Designing an antibody against a DUF6894 domain-containing protein

The target is a DUF6894 domain-containing protein from Alphaproteobacteria, or possibly one domain of it: MPKYFIDVAEGTHFIEDEVGTILPDRESGRQVALQSLSDMIKEDLPTGENQTFIATVRDEQGEESYCAKITLSARSSTPLA

The starting antibody Fv has heavy (H:) and light (L:) chains, each numbered sequentially: VH: DVQLQESGPGLVKPSQSLSLTCTVTGYSIKSLAYLNWIRQFPGNKLEWMGYIDLADQTEYNPSLKSRISITRDTSKNQFFLQLNSVTTEDTATYYCAIKYFGREYWGQGTLVTVSA VL: DIVLTQSPTIMSVSPGEKVTLTCSASSSVNSKHFYWYQQKPGSSPKVWIYSTSNLASGVPARFSGSGSGTSYSLTISSMEAEDAASYFCLQYRDNIYTFGGGTKLELK

This is the structural model for those sequences.
């Protein structure tokens, strides 16, 4: 079974997956990447600011097979005192 | 917040097996993470023992490979260490740790003493 | 079979002095997967610097990291009392994590 690396970025902070995970196919890699983005947002919920979360799936040859991006864009409707 | 806690016997006799549990709260171990065991000897030297991932793939320190097993139970959100045929040289503080996208969460550690 | 060597085992430094901790590898390691950890008595180790030079969240700006190949260092520009701790290097290559032996940094 092939090995996939799930790299993540949160704002300007990029983290390369050093270990990698053996998964049966590219669809499994895609699902893991999307679940990982969901877990990141749940754990580290943005406090009403613009925020970008990116997950990228790489194979052992360094080829990207999938990239997912979640963007929060928010603003307050209440005037500041 | 993600929290880890080690549990298990603090005293093990030589030639027996050391078994520890890491209980994880605030993060599902079904998700991508590398679930690690690390130990710290008297004298403070650290040794990485091994990890298990979401697909139950394991990697072990070659020095331990013949006697170590790391497993998990996703229904309880726990992962486990078994170290067979222990000697007094295995006396250490044992930590569980999650590596998760450049983030790390460590347990508080549990001392295991191997003594006759 | 990579060995990380940290010397000296204990280093005593006066407040305000520059500190350089070194970690030497027995063969070349990947700087993207090179770490420094800080540990205070009674606590678990904490990742302090990742990917050779990136400070972990909450780490004071007086810390910096550098290195490549077989030679890596952690620098404190001006020693403060709270910096007294044990520091460990860590590398990952060929599916194996290896810790250095550690340097205990003491305030003089």
């Amino acid at each position: 079974m092939p090995k996939y690396f799930i790299d993540v970025a949160e704002g300007t902070h990029f983290i390369e997956d050093e270990v990698g995970t053996i998964l049966p196919d590219r669809e499994s890699g895609r699902q893991v990447a999307l679940q990982s983005l969901s877990d990141m947002i749940k754990e580290d919920l943005p406090t009403g600011e613009n925020q970008t979360f990116i997950a990228t799936v790489r194979d052992e040859q360094g080829e990207e097979s999938y990239c997912a991006k979640i963007t929060l864009s928010a603003r307050s409707s209440t005037p500041l005192a | 917040d993600v929290q880890l806690q080690e549990s298990g016997p603090g005293l093990v006799k030589p030639s027996q097996s050391l078994s520890l549990t890491c209980t994880v709260t605030g993060y599902s171990i079904k998700s991508l993470a590398y679930l690690n065991w690390i130990r710290q000897f008297p004298g403070n030297k650290l040794e990485w023992m091994g990890y298990i991932d979401l697909a139950d793939q394991t990697e072990y320190n070659p020095s331990l490979k013949s006697r170590i097993s790391i497993t998990r139970d996703t229904s309880k959100n726990q992962f486990f260490l078994q170290l067979n045929s222990v000697t007094t040289e295995d006396t250490a503080t044992y930590y569980c740790a999650i590596k998760y996208f450049g983030r790390e969460y460590w347990g508080q550690g549990t001392l295991v003493t191997v003594s006759a | 079979d990579i060995v990380l060597t940290q010397s000296p085992t204990i280093m005593s430094v006066s407040p305000g002095e520059k500190v350089t901790l070194t970690c030497s590898a027995s063969s070349s390691v990947n700087s993207k997967h090179f770490y420094w950890y800080q540990q205070k008595p009674g606590s678990s180790p904490k990742v302090w610097i990742y990917s050779t030079s990136n400070l972990a969240s909450g780490v004071p700006a007086r810390f910096s990291g550098s290195g490549s190949g077989t030679s890596y260092s952690l620098t404190i520009s001006s020693m403060e009392a709270e910096d007294a701790a044990s520091y460990f290097c860590l590398q990952y290559r060929d599916n194996i994590y290896t810790f250095g032996g550690g340097t205990k940094l003491e305030l003089k």

However plausible they seem, the structures and binding effects here are computed, not measured.

Suppose H:L32F were present in CDR-H1. The starting design has no reliable modelled pose, so the contacts of H:Leu32 are unknown. Would this mutant be a poorer binder? No, it is predicted to be a better one, and it becomes the parent sequence. H:Phe32 rests against the target's Ile6, on a strand, and Val32, on a helix. The larger ring probably anchors the loop on this hydrophobic patch.

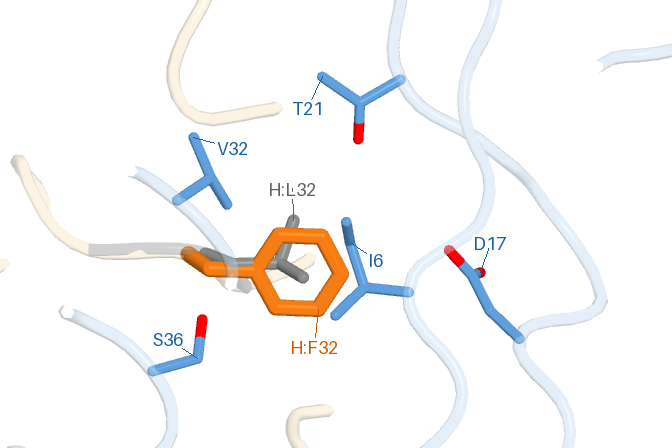
H:L32F near the target's Ile6, Val32 and Ser36, with the old side chain gray, the new one orange and target residues blue. Each close-up shows one of several predicted models, with close polar atoms joined by dashes; the discussion ignores those that don't recur across predictions.

Nearby, H:Tyr34 lies against a target loop at Asp17, Val19 and Gly20, and hydrogen-bonds to Asp17, Thr21 and the Gly20 backbone. Should H:Y34F be avoided? Yes, predicted binding drops sharply, and the complex no longer settles into a dependable pose. Phenylalanine keeps the ring and lacks only the hydroxyl, which suggests that the hydrogen bonds are crucial.

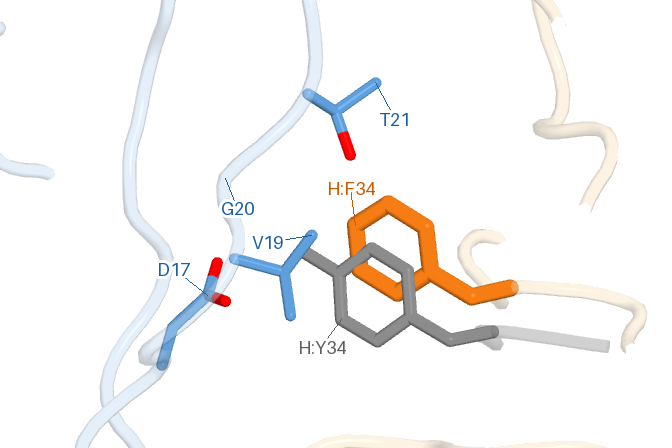
H:Y34F beside the target's Asp17, Val19, Gly20 and Thr21.

What is the impact of pairing H:Y34K with H:F101G? The first alters that same loop-binding tyrosine, and the second removes a CDR-H3 ring that sits against the target's Ile6, Val8, Ser36 and Met40. Computed binding strength falls steeply, with no trustworthy pose. Lysine might seem to suit Asp17, but it cannot copy tyrosine's shape, and glycine would leave a hydrophobic surface uncovered. Either replacement could be responsible.

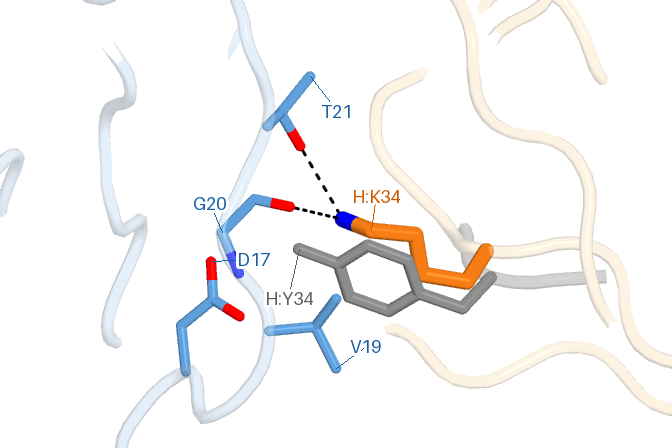
H:Y34K with the target's Asp17, Val19, Gly20 and Thr21.

Is H:Y34Q worth making, with an amide in place of the tyrosine that touches the target's Asp17 and its neighbors? Probably not. Binding is predicted to fall a long way, and the pose becomes uncertain. Glutamine can form hydrogen bonds, so polarity alone seems insufficient. The site probably needs a hydroxyl held in position by a rigid ring.

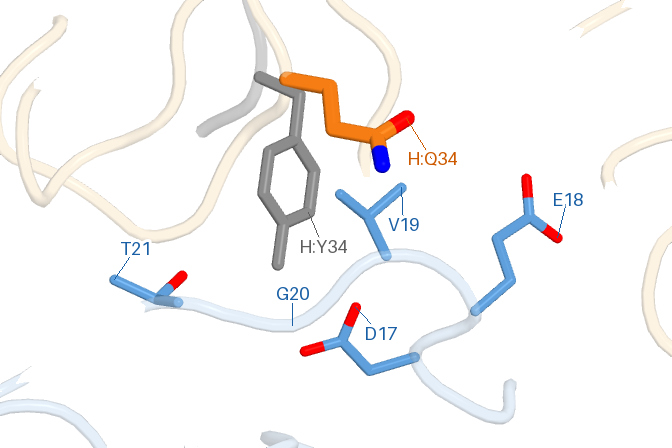
H:Y34Q laid onto the parent's pose, near the target's Asp17, Val19, Gly20 and Thr21.

Suppose H:Y27S and H:G102S were both present. In CDR-H1, H:Tyr27 only grazes the target's Asp39 and Glu43, while in CDR-H3, H:Gly102 just reaches its Ile15. Would this be a poorer binder? Yes, a far poorer one in the prediction, with no convincing pose. Such faint contacts do not explain the loss. Either replacement might disturb the shape of its own loop.

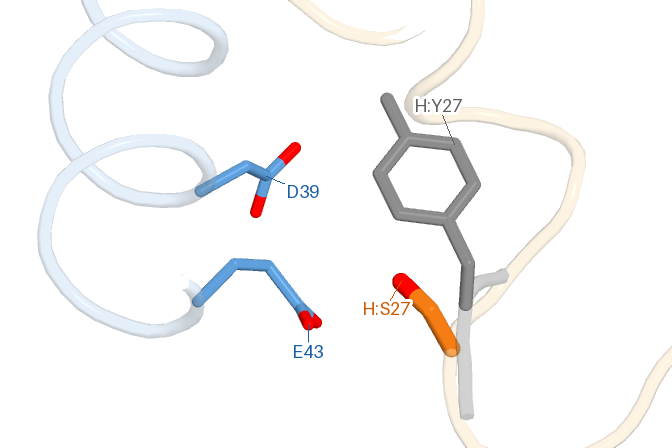
H:Y27S laid onto the parent's pose, near the target's Asp39 and Glu43.

Should the combination of H:Y34W and H:R103V be avoided? Besides the tyrosine at the target's Asp17, it replaces a CDR-H3 arginine that forms salt bridges with the target's Glu10 and Asp44 and leans on Met40. Yes, modelled binding drops heavily and no clear pose emerges. Tryptophan is aromatic but lacks the hydroxyl, and valine cannot pair with acids. Both may hurt, though their shares cannot be separated.

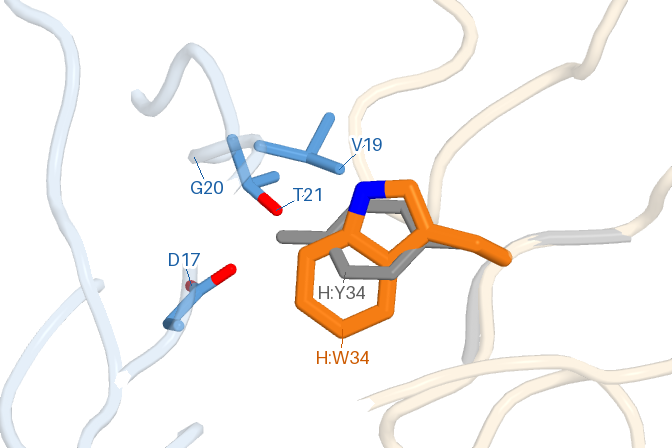
H:Y34W laid onto the parent's pose, beside the target's Asp17, Val19, Gly20 and Thr21.

In CDR-H2, H:Leu54 touches only the target's Thr21. What does H:L54F do to binding strength? It is predicted to increase, and this mutant becomes the parent sequence. H:Phe54 keeps Thr21 and also reaches the target's Leu23 and Val32. H:Gln57 gains a hydrogen bond to the target's Ile22 backbone, while H:Tyr34 loses its packing against Gly20. The ring probably helps by extending the hydrophobic cover beside H:Phe32.

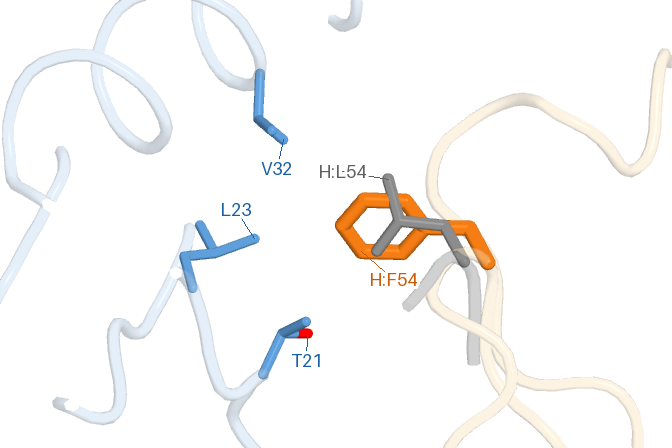
H:L54F among the target's Thr21, Leu23 and Val32.

In CDR-L3, L:Tyr97 lies against the target's Glu18 and hydrogen-bonds to it. Is L:Y97F worth it? Probably not, since a large fall in binding is predicted and the pose is no longer secure. As at H:Tyr34, removing just a hydroxyl is costly. A covered carboxylate likely needs a hydrogen-bond donor to make up for the water it loses.

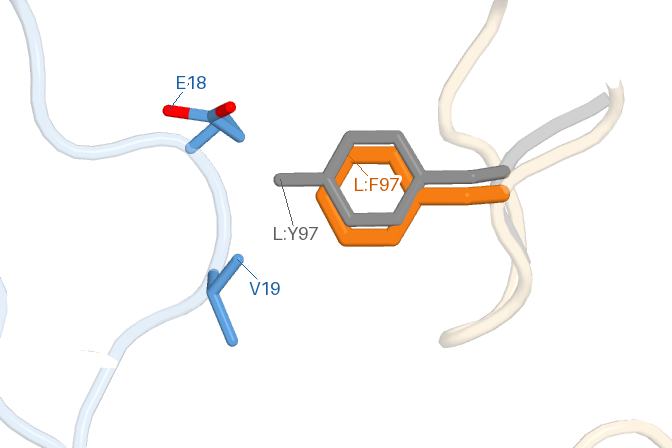
L:Y97F next to the target's Glu18 and Val19.

Suppose H:S31R and H:D53N were introduced together. H:Ser31 in CDR-H1 hydrogen-bonds to Asp39 on the target's helix, and H:Asp53 in CDR-H2 brushes the target's Thr21. Would the mutant bind more poorly? No, it is expected to bind better, and both replacements enter the parent sequence. H:Arg31 forms salt bridges with Asp39 and Glu43, although it also comes near the target's positive Lys42. H:Asn53 only skims Gly20 and Thr21. The salt bridges and the removal of a negative charge could each help on this acidic surface, so neither replacement can take sole credit.

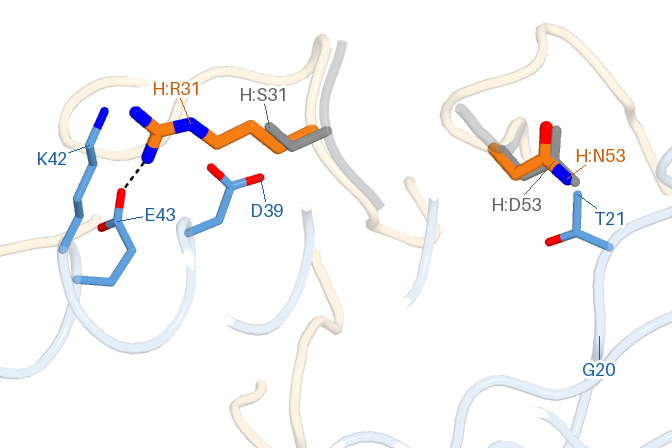
H:S31R and H:D53N with the target's Gly20, Thr21, Asp39, Lys42 and Glu43.

H:Tyr100 in CDR-H3 rests against the target's Glu43. Should H:Y100R be avoided? No, it boosts predicted binding and is carried forward. H:Arg100 makes a salt bridge with Glu43, and matching that charge probably pays more than simply touching it. H:Arg31 also shifts, packing against the target's Gln35 instead of Asp39 and leaving Lys42, which may ease repulsion.

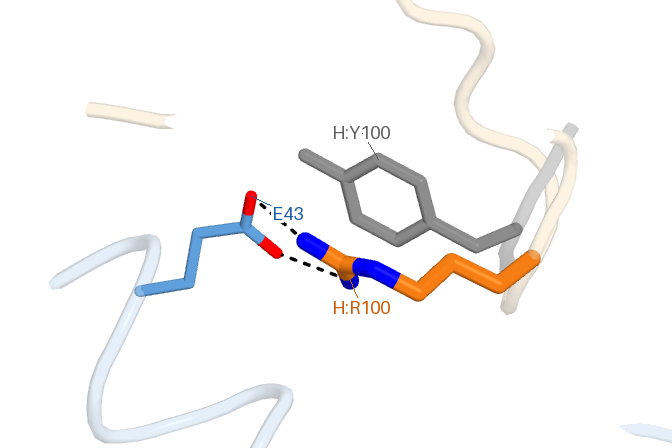
H:Y100R facing the target's Glu43.

In this parent sequence, H:Arg100 pairs with the target's Glu43, and H:Arg103 with its Glu10, Glu43 and Asp44. What is the impact of H:R100N together with H:R103A? Computed binding strength decreases greatly. H:Asn100 scarcely reaches Glu43, and H:Ala103 holds no lasting contact. H:Arg31 picks up a salt bridge to Glu43, but that apparently cannot make up for losing both CDR-H3 charges at this acidic cluster.

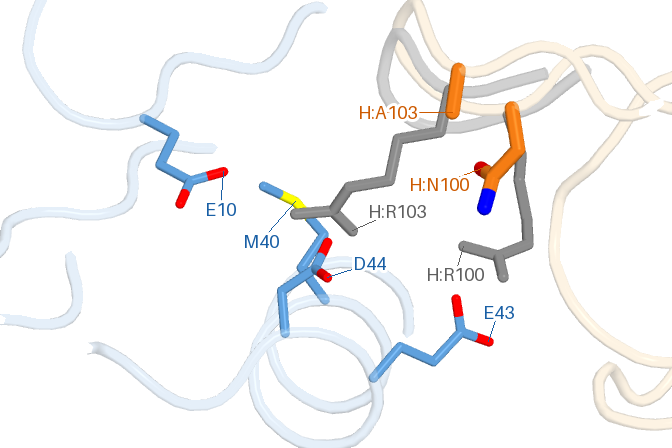
H:R100N and H:R103A near the target's Glu10, Met40, Glu43 and Asp44.

H:Asp56 in CDR-H2 has no consistent contact with the target, and H:Gly102 lightly touches the target's Val8 and Ile15. Are H:D56G and H:G102M worth making together? Probably, yes. A gain in binding is predicted, and the pair joins the parent sequence. H:Gly56 still makes no lasting contact, but H:Met102 lies across the target's strand residues Val8, His13 and Ile15. H:Phe101 gains contact with Ile6 and loses Asp39, and H:Arg103 gives up its bridge to Glu43. Methionine plausibly fills space that glycine leaves empty and the small, polar serine could not cover, though shedding the charge of H:Asp56 may also contribute.

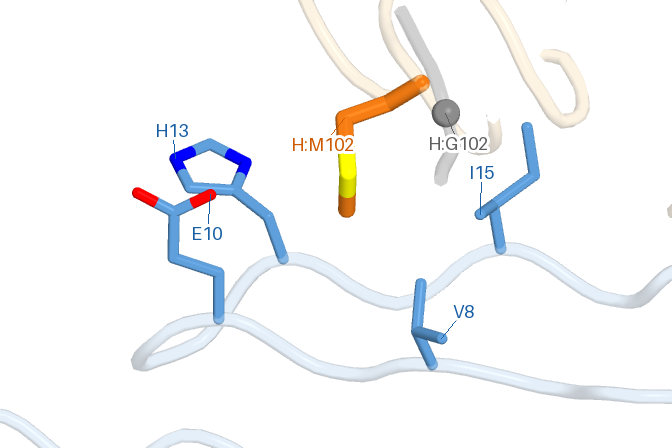
H:G102M with the target's Val8, Glu10, His13 and Ile15.

Suppose H:E104D were present, shortening a CDR-H3 side chain that has no regular contact with the target. Would this be a poorer binder? Yes, the prediction is a poorer one. H:Asp104 also stays clear of the target, but its neighbors change. H:Met102 adds contacts with the target's Ala9, Glu10 and Phe14, while H:Arg103 loses its salt bridge to Glu10. The replacement may reshape the loop, trading a useful charge pair for less valuable packing.

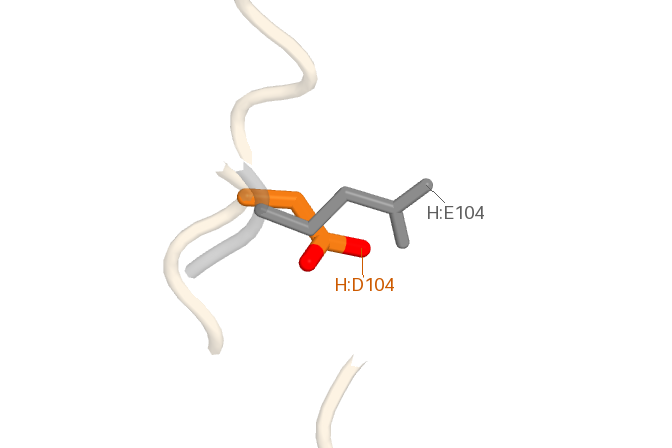
H:E104D, with no target residue close enough to be drawn.

L:Arg93 in CDR-L3 also has no stable contact with the target. Should L:R93K be avoided? Not necessarily. It is predicted to be about neutral, and the parent sequence stays as it is. L:Lys93 keeps the positive charge and likewise stays off the target, which probably explains why so little changes.

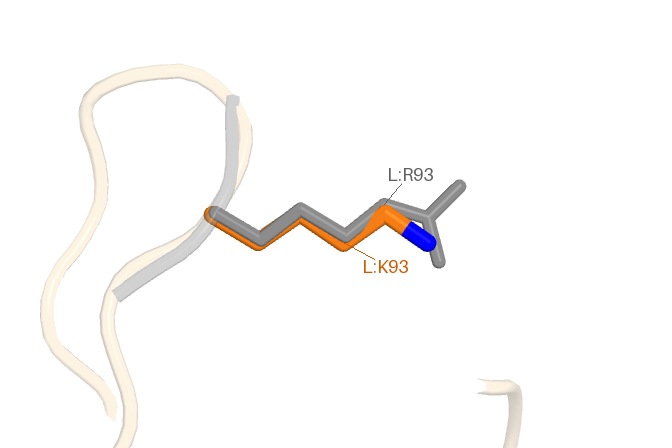
L:R93K, with no target residue near enough to appear.

What is the impact of combining H:R100L with L:Y35N? H:Arg100 makes its salt bridge to the target's Glu43, while L:Tyr35 in CDR-L1 lies against the target's Glu18 and hydrogen-bonds to it. Predicted binding strength decreases. H:Leu100 still touches Glu43 but cannot match its charge, and the shorter L:Asn35 loses hold of the target. H:Arg103 also loses its bridge to Glu10. Each replacement leaves a target acid with one partner fewer, so both may contribute.

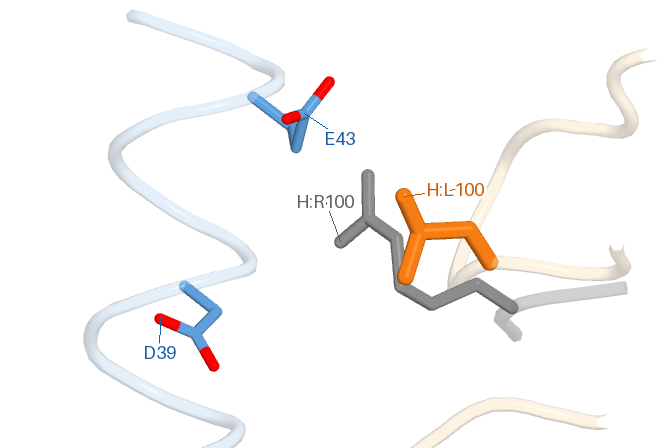
H:R100L near the target's Asp39 and Glu43.

The best design overall is the last parent sequence, carrying H:S31R, H:L32F, H:D53N, H:L54F, H:D56G, H:Y100R and H:G102M with an unchanged light chain. It is predicted to bind far better than the start, and its interface is modelled with confidence: VH: DVQLQESGPGLVKPSQSLSLTCTVTGYSIKRFAYLNWIRQFPGNKLEWMGYINFAGQTEYNPSLKSRISITRDTSKNQFFLQLNSVTTEDTATYYCAIKRFMREYWGQGTLVTVSA VL: DIVLTQSPTIMSVSPGEKVTLTCSASSSVNSKHFYWYQQKPGSSPKVWIYSTSNLASGVPARFSGSGSGTSYSLTISSMEAEDAASYFCLQYRDNIYTFGGGTKLELK

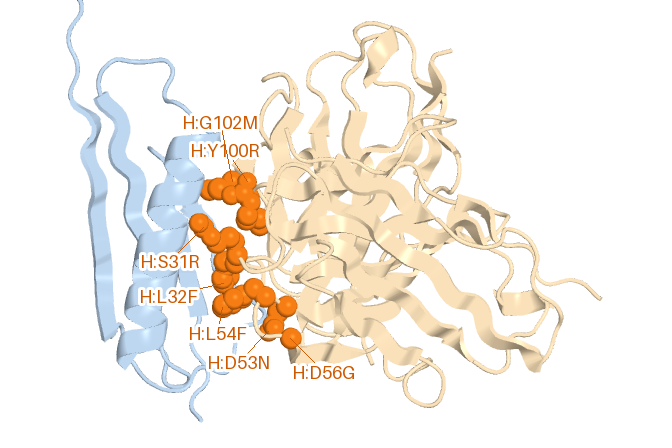
The final complex, with the target pale blue, the binder pale orange and the side chains that differ from the start as orange spheres.

For this target, the predictions favor large hydrophobic side chains over the strands and helix. H:Phe32 covers the target's Ile6 and Val32, H:Phe54 its Thr21 and Val32, H:Phe101 its Ile6, Val8 and Met40, and H:Met102 its Val8, His13 and Ile15. They also favor arginines facing the target's acids, with H:Arg31 at Asp39, H:Arg100 at Glu43, and H:Arg103 at Glu10 and Asp44. Along the target's acidic loop they favor tyrosines, with H:Tyr34 at Asp17 and both L:Tyr35 and L:Tyr97 at Glu18. The evidence is most direct for H:Phe32, H:Phe54, H:Arg100, H:Tyr34 and L:Tyr97, where single replacements isolate the effect.

The predictions argue against removing those tyrosine hydroxyls or neutralizing the CDR-H3 arginines. They also suggest caution at H:Glu104, where even a conservative replacement away from the target can weaken modelled binding.